# Shaping a nanobody against a Leptotrichia LprI-domain protein

The target is a lysozyme inhibitor LprI N-terminal domain-containing protein from Leptotrichia, and the sequence here may be one domain of it. Its binding site is mostly helical, with loop residues that include a phenylalanine flanked by glycines.

Target sequence: MKKMILLLGVILSCVTFAGYEQDVLKKMTPIERKLRAEADSEPLGIAVDILDKLDKSWKAEMNKIYNLYSKKVSESERKKLALEQKNVEKKVVNLDNERIESKGFGNGAIIEFLNDTTEIYKNRTLELAKRYDKLNKK

Starting nanobody: EVQLVESGGGLVQPGGSLTLSCAASGFTFSISVMAWYRQAPGKKRELVAYITNSGLISYMKSVKGRFTISRDNAKNSVYLQMNSLRAEDTAVYYCAAVPANSDDPYWGQGTLVTVSS

Here is the predicted structure of the unmutated complex.
């Protein structure tokens, strides 16, 4: 009873803007929390593999919303969207180039890189999700 | 005892190709980051490429599109396919590994690659 009332109260506090953004956050927040906790309890080299899984998961979410949004917009907007997406990937490539030249291949350096790319993919996912939700409102 | 044994170096003309191999033993290969370094005469050792167990790969800028790193965990081996070789790629190439529980790399003895017309 109390738990259901609290959950309903939390939903009502945020309900006015439920949509794709909230659905992806509801899915990904516990996944990210679990993987980061697992990585914190392991040697750095194992943490690299765990954090790469998290990075790939956010990249997959970005690609999913990109494809959904791309289908909903005009051809002119789709061309602009494709250029935006290419620029996001260039940002990741530039970050990788700078890091390999300056920081090497130690487990800690790779973790810093993954944390940076994960934030890029997460922020882009949420940006596209917000735009998608606006498009679906009448 | 940790061993990293490189092979496949040699003399090749510009535009040519070579495949380097590194056979590893004495540590848990499948959870280690594997890398290739190179050192030209009179220069500092530089990171060419690395590959993690999960398949995350990075290359130095000057070799992107020409070199490919790969690994075979069943053979405890890492490879460097080098295409479109240039005089500037002339160096001793070293296999390196960072185990999961350390940031101290293990090093191979090196294999010489000479690119000359």
């Amino acid at each position: 009873m109390k738990k259901m009332i609290l959950l309903l109260g939390v939903i009502l506090s945020c309900v006015t803007f439920a949509g794709y953004e909230q659905d992806v956050l509801k899915k990904m927040t516990p996944i990210e929390r679990k993987l980061r906790a697992e990585a914190d309890s392991e040697p750095l080299g194992i943490a690299v593999d765990i954090l790469d899984k998290l990075d790939k998961s956010w990249k997959a979410e970005m690609n999913k919303i990109y494809n959904l949004y791309s289908k909903k917009v005009s051809e002119s907007e789709r061309k602009k969207l494709a250029l935006e997406q290419k620029n996001v990937e260039k940002k990741v490539v530039n970050l990788d180039n700078e890091r390999i030249e300056s920081k090497g291949f130690g487990n800690g350096a790779i973790i810093e890189f993954l944390n940076d790319t994960t934030e890029i993919y997460k922020n882009r996912t949420l940006e596209l999700a917000k735009r998608y939700d606006k498009l679906n409102k009448k | 005892e940790v061993q990293l044994v490189e092979s496949g170096g040699g003399l090749v003309q510009p535009g040519g190709s070579l495949t380097l191999s590194c056979a590893a033993s004495g540590f848990t290969f499948s959870i280690s980051v594997m890398a290739w370094y190179r050192q030209a005469p009179g220069k500092k050792r530089e990171l060419v490429a690395y590959i993690t167990n999960s398949g995350l790969i990075s290359y130095m800028k000057s070799v992107k599109g020409r070199f490919t790193i790969s690994r075979d965990n069943a053979k405890n081996s890492v490879y460097l396919q080098m295409n479109s070789l240039r005089a500037e790629d002339t160096a001793v190439y070293y296999c390196a590994a960072v185990p999961a529980n350390s940031d101290d790399p293990y090093w191979g003895q090196g294999t010489l690659v000479t690119v000359s017309s």

Numbering runs sequentially along each chain and follows no antibody scheme. The site spans target residues from Pro43 to Lys56 and from Val93 to Leu114, mixing hydrophobic side chains such as Phe105 and Ile110 with the acidic Asp49, Asp52 and Asp96.

However plausible they look, all structures and binding effects here are computed, and none is measured. Each candidate makes one swap in the working design, the highest-ranked sequence up to that point.

## The CDR2 rim and the face against target Phe105

What happens with Tyr59 to Phe, at a binder CDR2 position that only grazes target Asn97 and Ile100? The swap is predicted to be tolerated, and the working design stays as it is. Phe59 grazes the same residues, while binder Lys64 gains a salt bridge to target Asp96. The tyrosine hydroxyl probably contributes little.

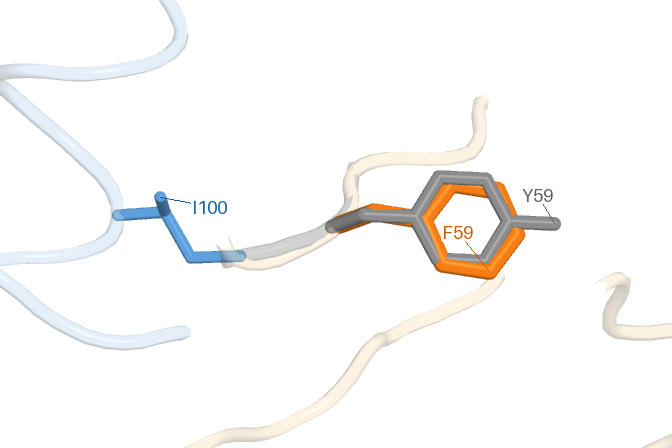
Binder Tyr59 to Phe near target Ile100, with the old side chain gray, the new one orange and the target blue. Dashes in these pictures mark polar contacts in a single prediction; the text counts only contacts that most of the models share.

Binder Ala35, in CDR1, rests against target Phe105, so how does Ala35 to Asp fare? This candidate ranks far lower, and alanine stays. Asp35 makes no lasting target contact, binder Val33 loses Phe105, and binder Leu47 loses target Gly104. A charge beside the aromatic ring is likely costly to bury and may unsettle the surrounding pocket.

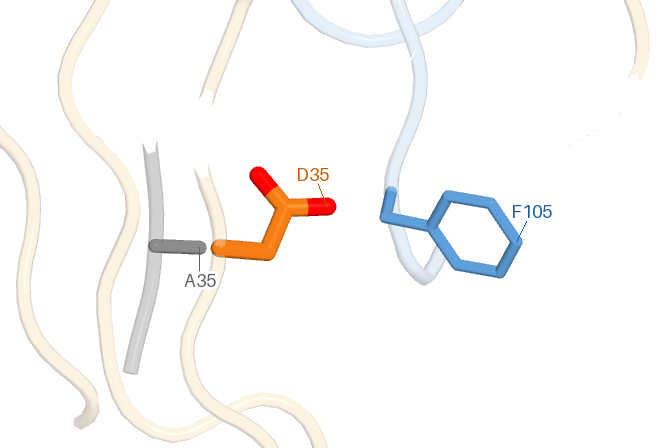
Binder Ala35 to Asp, shown with target Phe105.

What about Ser54 to Glu, where the binder's CDR2 serine touches target Asp49 and Asp52 and hydrogen-bonds to the latter? The ranking hardly moves, and the swap is not carried forward. Glu54 lies against Asp49, bringing like charges together, and no longer engages Asp52. These contacts do not explain the lack of a penalty.

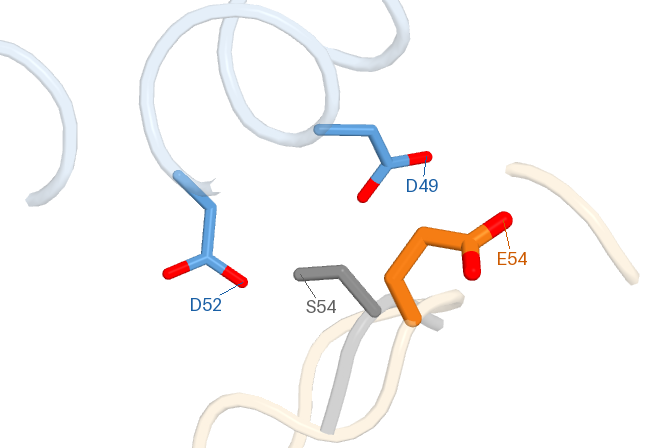
Binder Ser54 to Glu beside target Asp49 and Asp52.

## CDR3 and the hydrophobic centre

In the binder's CDR3, Asn101 just brushes target Pro43. What does Asn101 to Tyr do? It is predicted to boost binding, and Tyr101 joins the working design. The tyrosine settles against Pro43, probably because a flat aromatic face suits a proline ring better than a small amide does.

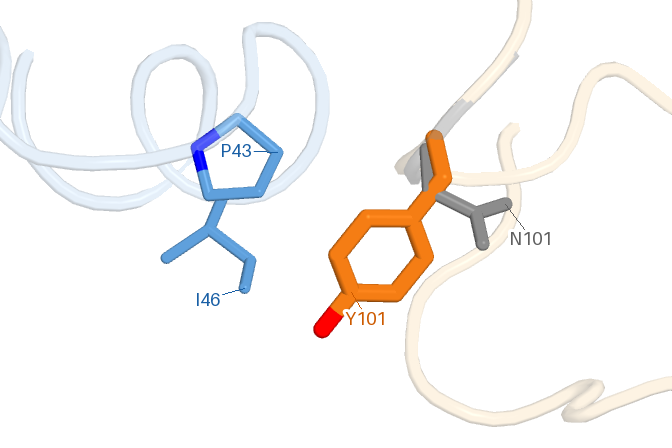
Binder Asn101 to Tyr, with target Pro43 and Ile46.

How does Thr52 to Trp turn out, given that this binder CDR2 threonine nestles against target Val48 and Ile110? The result is a large predicted loss, so threonine remains. The complex cannot be modelled reliably, which leaves no new contacts to interpret. Tryptophan may simply be too bulky for the space.

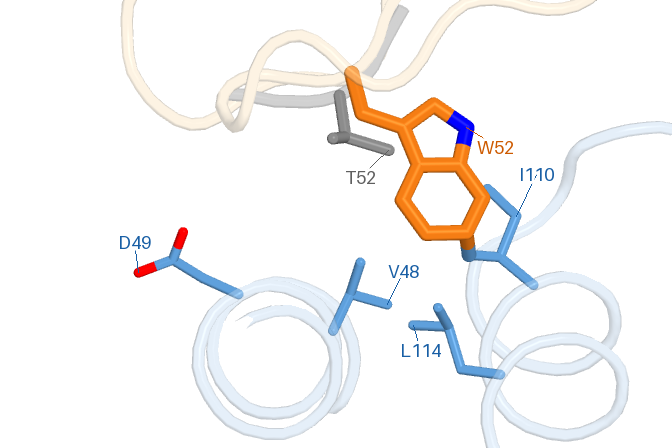
Binder Thr52 to Trp, with target Val48, Asp49, Ile110 and Leu114.

Binder Val33 in CDR1 touches target Phe105 and Ile110. What follows from Val33 to Ile? The candidate is expected to be a weaker binder and is set aside. Ile33 keeps both partners and reaches target Asn107, to which binder Ser102 also gains a backbone hydrogen bond. The added contacts do not account for the loss, though the extra carbon might strain a close fit.

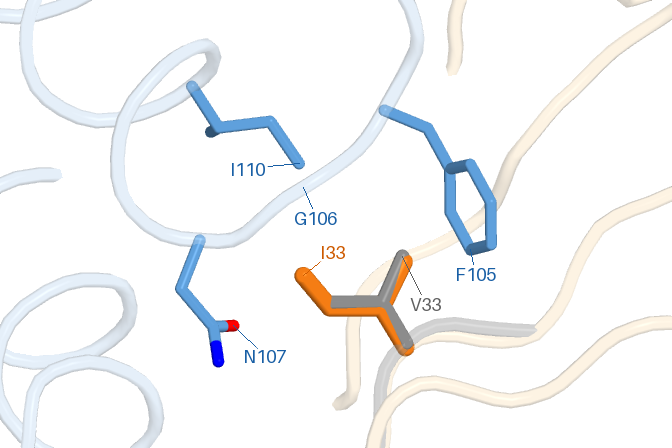
Binder Val33 to Ile among target Phe105, Gly106, Asn107 and Ile110.

With Tyr101 now in the binder, what comes of Ala35 to Asp, again replacing the methyl group against target Phe105? It ranks lower than the working design, which keeps alanine. Asp35 finds no stable partner, and binder Val33, Tyr50 and Val98 all lose touch with Phe105. This again suggests that a charge disturbs the nonpolar pocket.

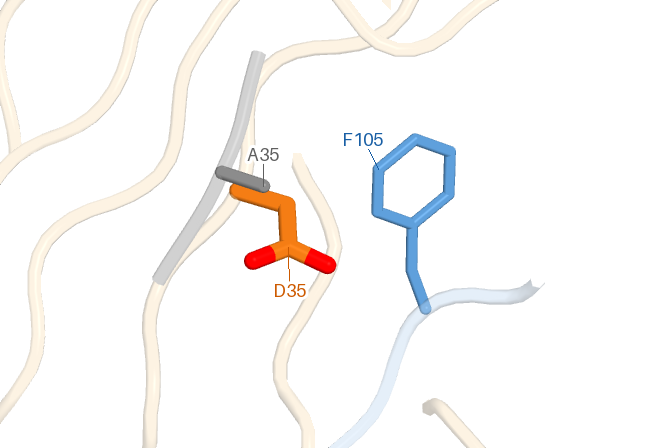
Binder Ala35 to Asp next to target Phe105.

## The CDR2 and CDR1 loops

The binder's CDR2 residue Leu56 leans on target Leu114, so what is the effect of Leu56 to Val? The swap is predicted to be severely damaging and is dropped. Val56 touches target Asp52 instead of Leu114. Valine is still hydrophobic, but it appears too short to reach the nonpolar partner.

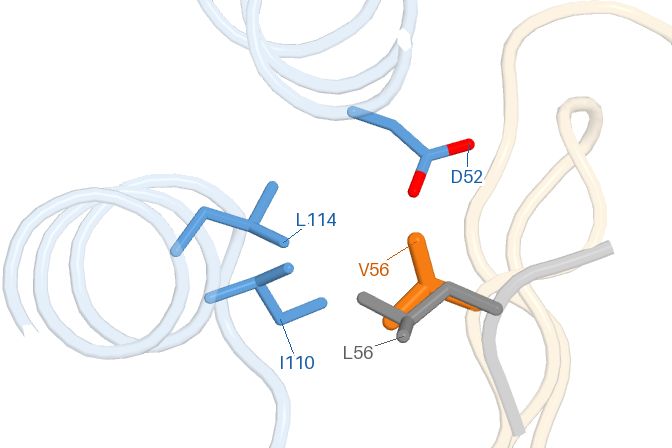
Binder Leu56 to Val, with target Asp52, Ile110 and Leu114.

And what if the swap at that contact with target Leu114 is Leu56 to Lys? This candidate also ranks far lower, leaving leucine in place. Lys56 reaches target Phe113 and Leu114, and binder Asn53 comes against target Asp49. Reach alone seems insufficient, probably because lysine brings a charge to a hydrophobic patch.

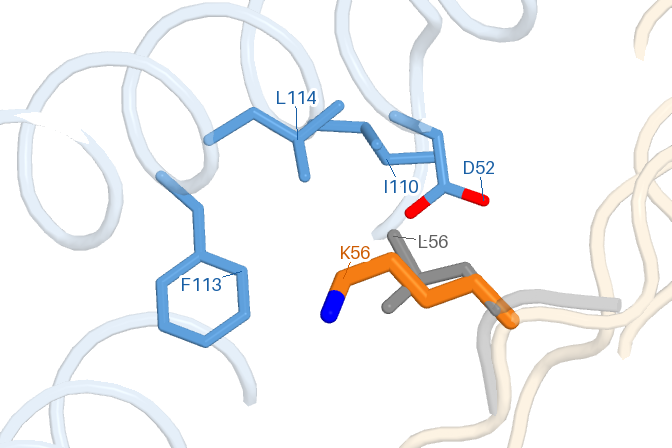
Binder Leu56 to Lys, with target Asp52, Ile110, Phe113 and Leu114.

What does Ile31 to Thr change, at a binder CDR1 position with no persistent target contact? It brings a predicted gain, and the working design now carries Thr31 as well as Tyr101. Thr31 sits against target Ile46. The smaller, more polar side chain may fit this edge better while exposing less hydrophobic surface to water.

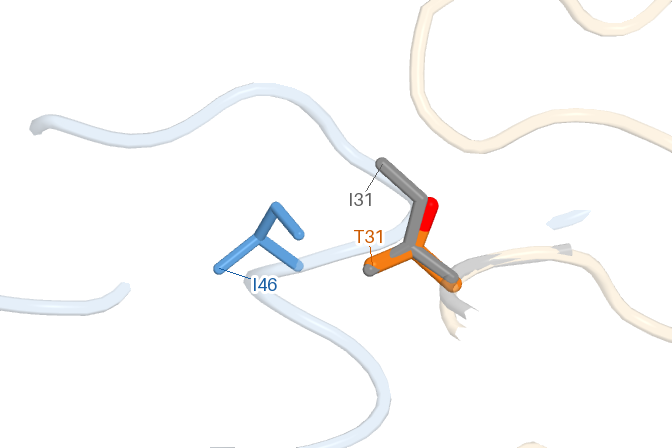
Binder Ile31 to Thr, shown with target Ile46.

## The CDR3 loop and the CDR2 flank

Binder Asp103 in CDR3 lies against target Gly106 and hydrogen-bonds to the backbone of target Asn107. How does Asp103 to Ser compare? It is predicted to diminish binding, so aspartate stays. Ser103 has no sustained contact with the target. Serine probably lacks the reach and the strong hydrogen-bond acceptors that let the carboxylate hold this backbone.

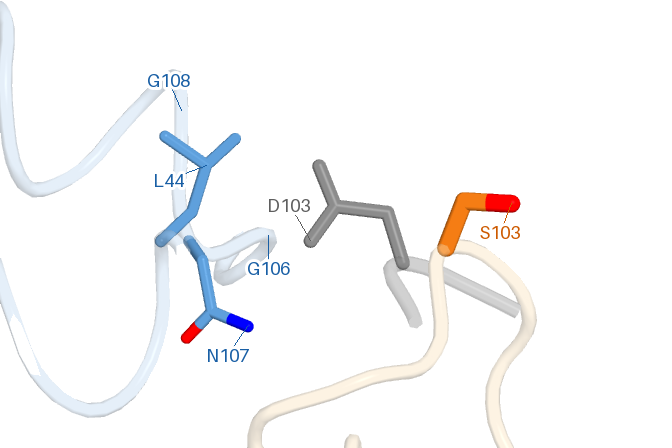
Binder Asp103 to Ser, with target Leu44, Gly106, Asn107 and Gly108.

Where does Tyr101 to Gly land, given that the binder's tyrosine only skims target Pro43 in the current model? The candidate ranks lower, and Tyr101 is retained. Gly101 also skims Pro43, while binder Asn53 loses a hydrogen bond to target Asp49. The local contacts reveal little, but glycine may loosen CDR3 as well as removing a ring able to cover the proline.

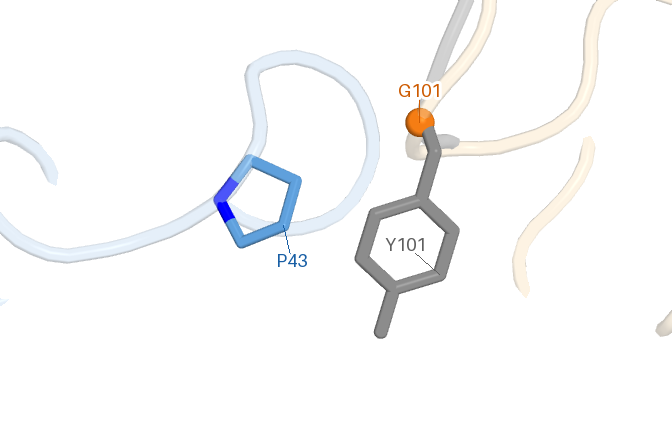
Binder Tyr101 to Gly near target Pro43.

Now that the binder has Thr31, how does Leu56 to Lys fare at the contact with target Leu114? A much weaker binder is expected, and leucine is kept. Lys56 again meets target Phe113 and Leu114, and this time binder Ser54 no longer rests against target Asp52. The repeat supports the idea that this patch disfavors a charged side chain.

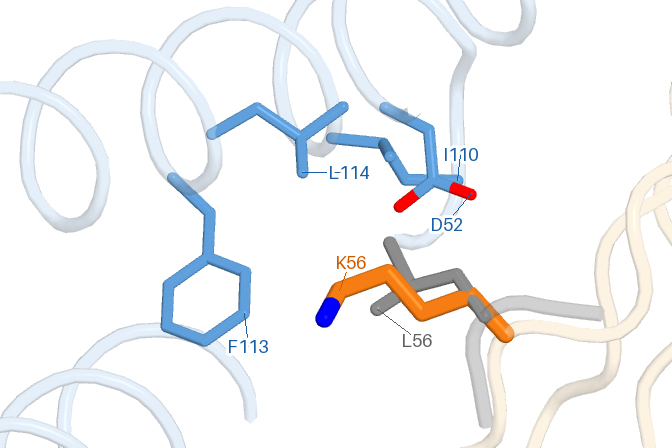
Binder Leu56 to Lys among target Asp52, Ile110, Phe113 and Leu114.

Binder Pro99 in CDR3 makes a backbone hydrogen bond to target Asn107. What results from Pro99 to Asp? The swap is predicted to be advantageous and enters the working design. Asp99 keeps that bond, binder Ala100 gains a backbone-to-backbone hydrogen bond with target Leu44, and binder Asp103 closes against Asn107. Since the new contacts belong to neighbors, removing the rigid proline may let the loop seat itself better.

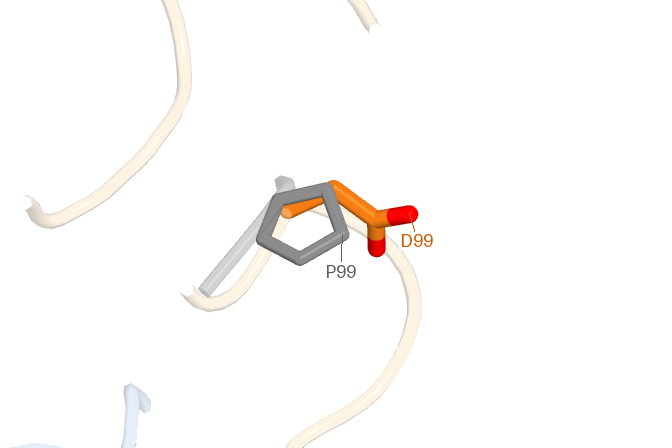
Binder Pro99 to Asp, with no target residue near enough to be drawn.

What happens with Tyr101 to Phe, which takes the hydroxyl off the binder ring now resting on target Pro43? The candidate ranks about level with the working design, which keeps tyrosine. Phe101 rests on Pro43 too. Alongside the asparagine and glycine results, this suggests that the ring is the useful feature.

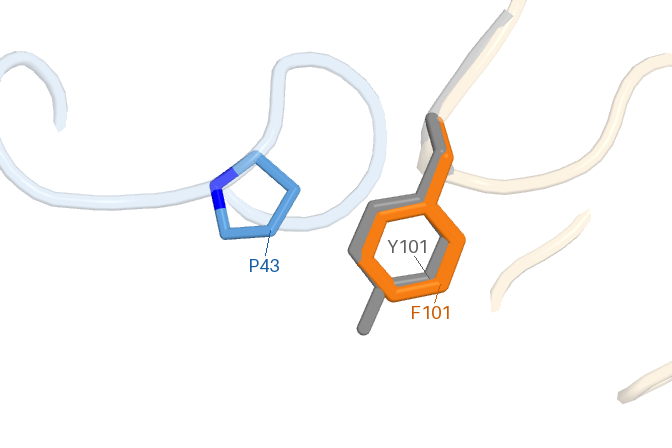
Binder Tyr101 to Phe beside target Pro43.

In CDR2, binder Ser58 hydrogen-bonds to target Asp96, so what does Ser58 to Arg bring? The outcome is a predicted loss, and serine remains. Arg58 forms a salt bridge with Asp96 and also touches target Ile100 and Phe113. However, binder Thr52 no longer sits against target Ile110, nor binder Ser54 against target Asp52. Making room for arginine may shift CDR2 at a cost greater than the salt bridge repays.

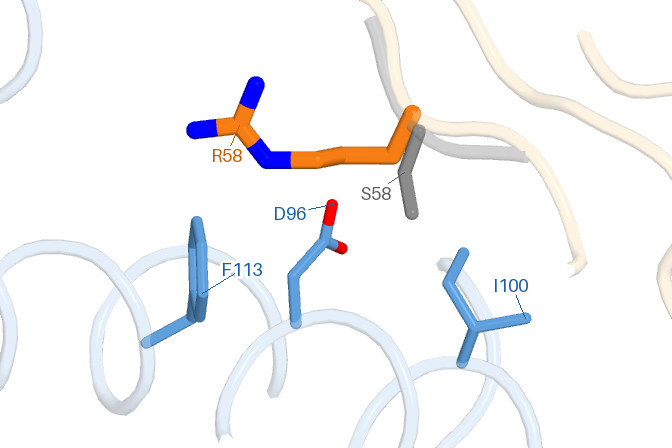
Binder Ser58 to Arg, with target Asp96, Ile100 and Phe113.

## The whole interface

The best design combines Ile31 to Thr, Pro99 to Asp and Asn101 to Tyr. It ranks far higher than the start, and its interface is predicted with confidence.

Final nanobody: EVQLVESGGGLVQPGGSLTLSCAASGFTFSTSVMAWYRQAPGKKRELVAYITNSGLISYMKSVKGRFTISRDNAKNSVYLQMNSLRAEDTAVYYCAAVDAYSDDPYWGQGTLVTVSS

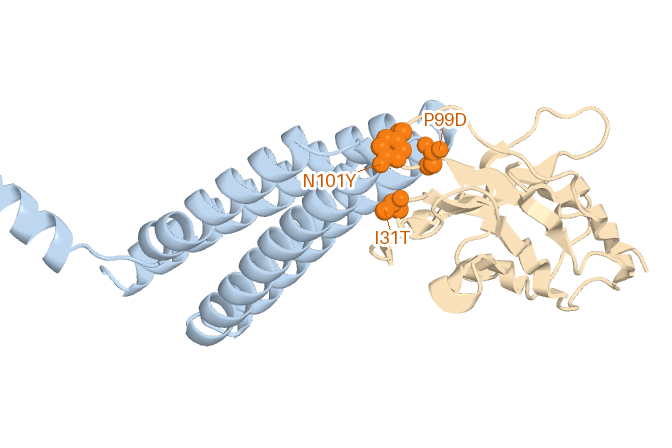
The final complex, with the target pale blue, the binder pale orange and side chains that differ from the start as orange spheres.

The predictions favor a close-fitting, uncharged pocket around target Phe105, lined by binder Val33, Ala35, Tyr37, Leu47, Tyr50, Ala96, Val98 and Pro105. In the binder's CDR2, they favor compact Thr52 against target Val48 and Ile110, Leu56 reaching target Leu114, and small, polar Ser58 facing target Asp96. Binder positions 54 and 59 tolerate the swaps tried.

In the binder's other loops, the predictions favor threonine at 31 beside target Ile46, an aromatic ring at 101 over target Pro43, aspartate over proline at 99, and Asp103 hydrogen-bonding around target Asn107. They argue against a negative charge at binder position 35, extra bulk at 33, 52 or 58, a shorter or positively charged side chain at 56, and cutting back to glycine at 101 or serine at 103.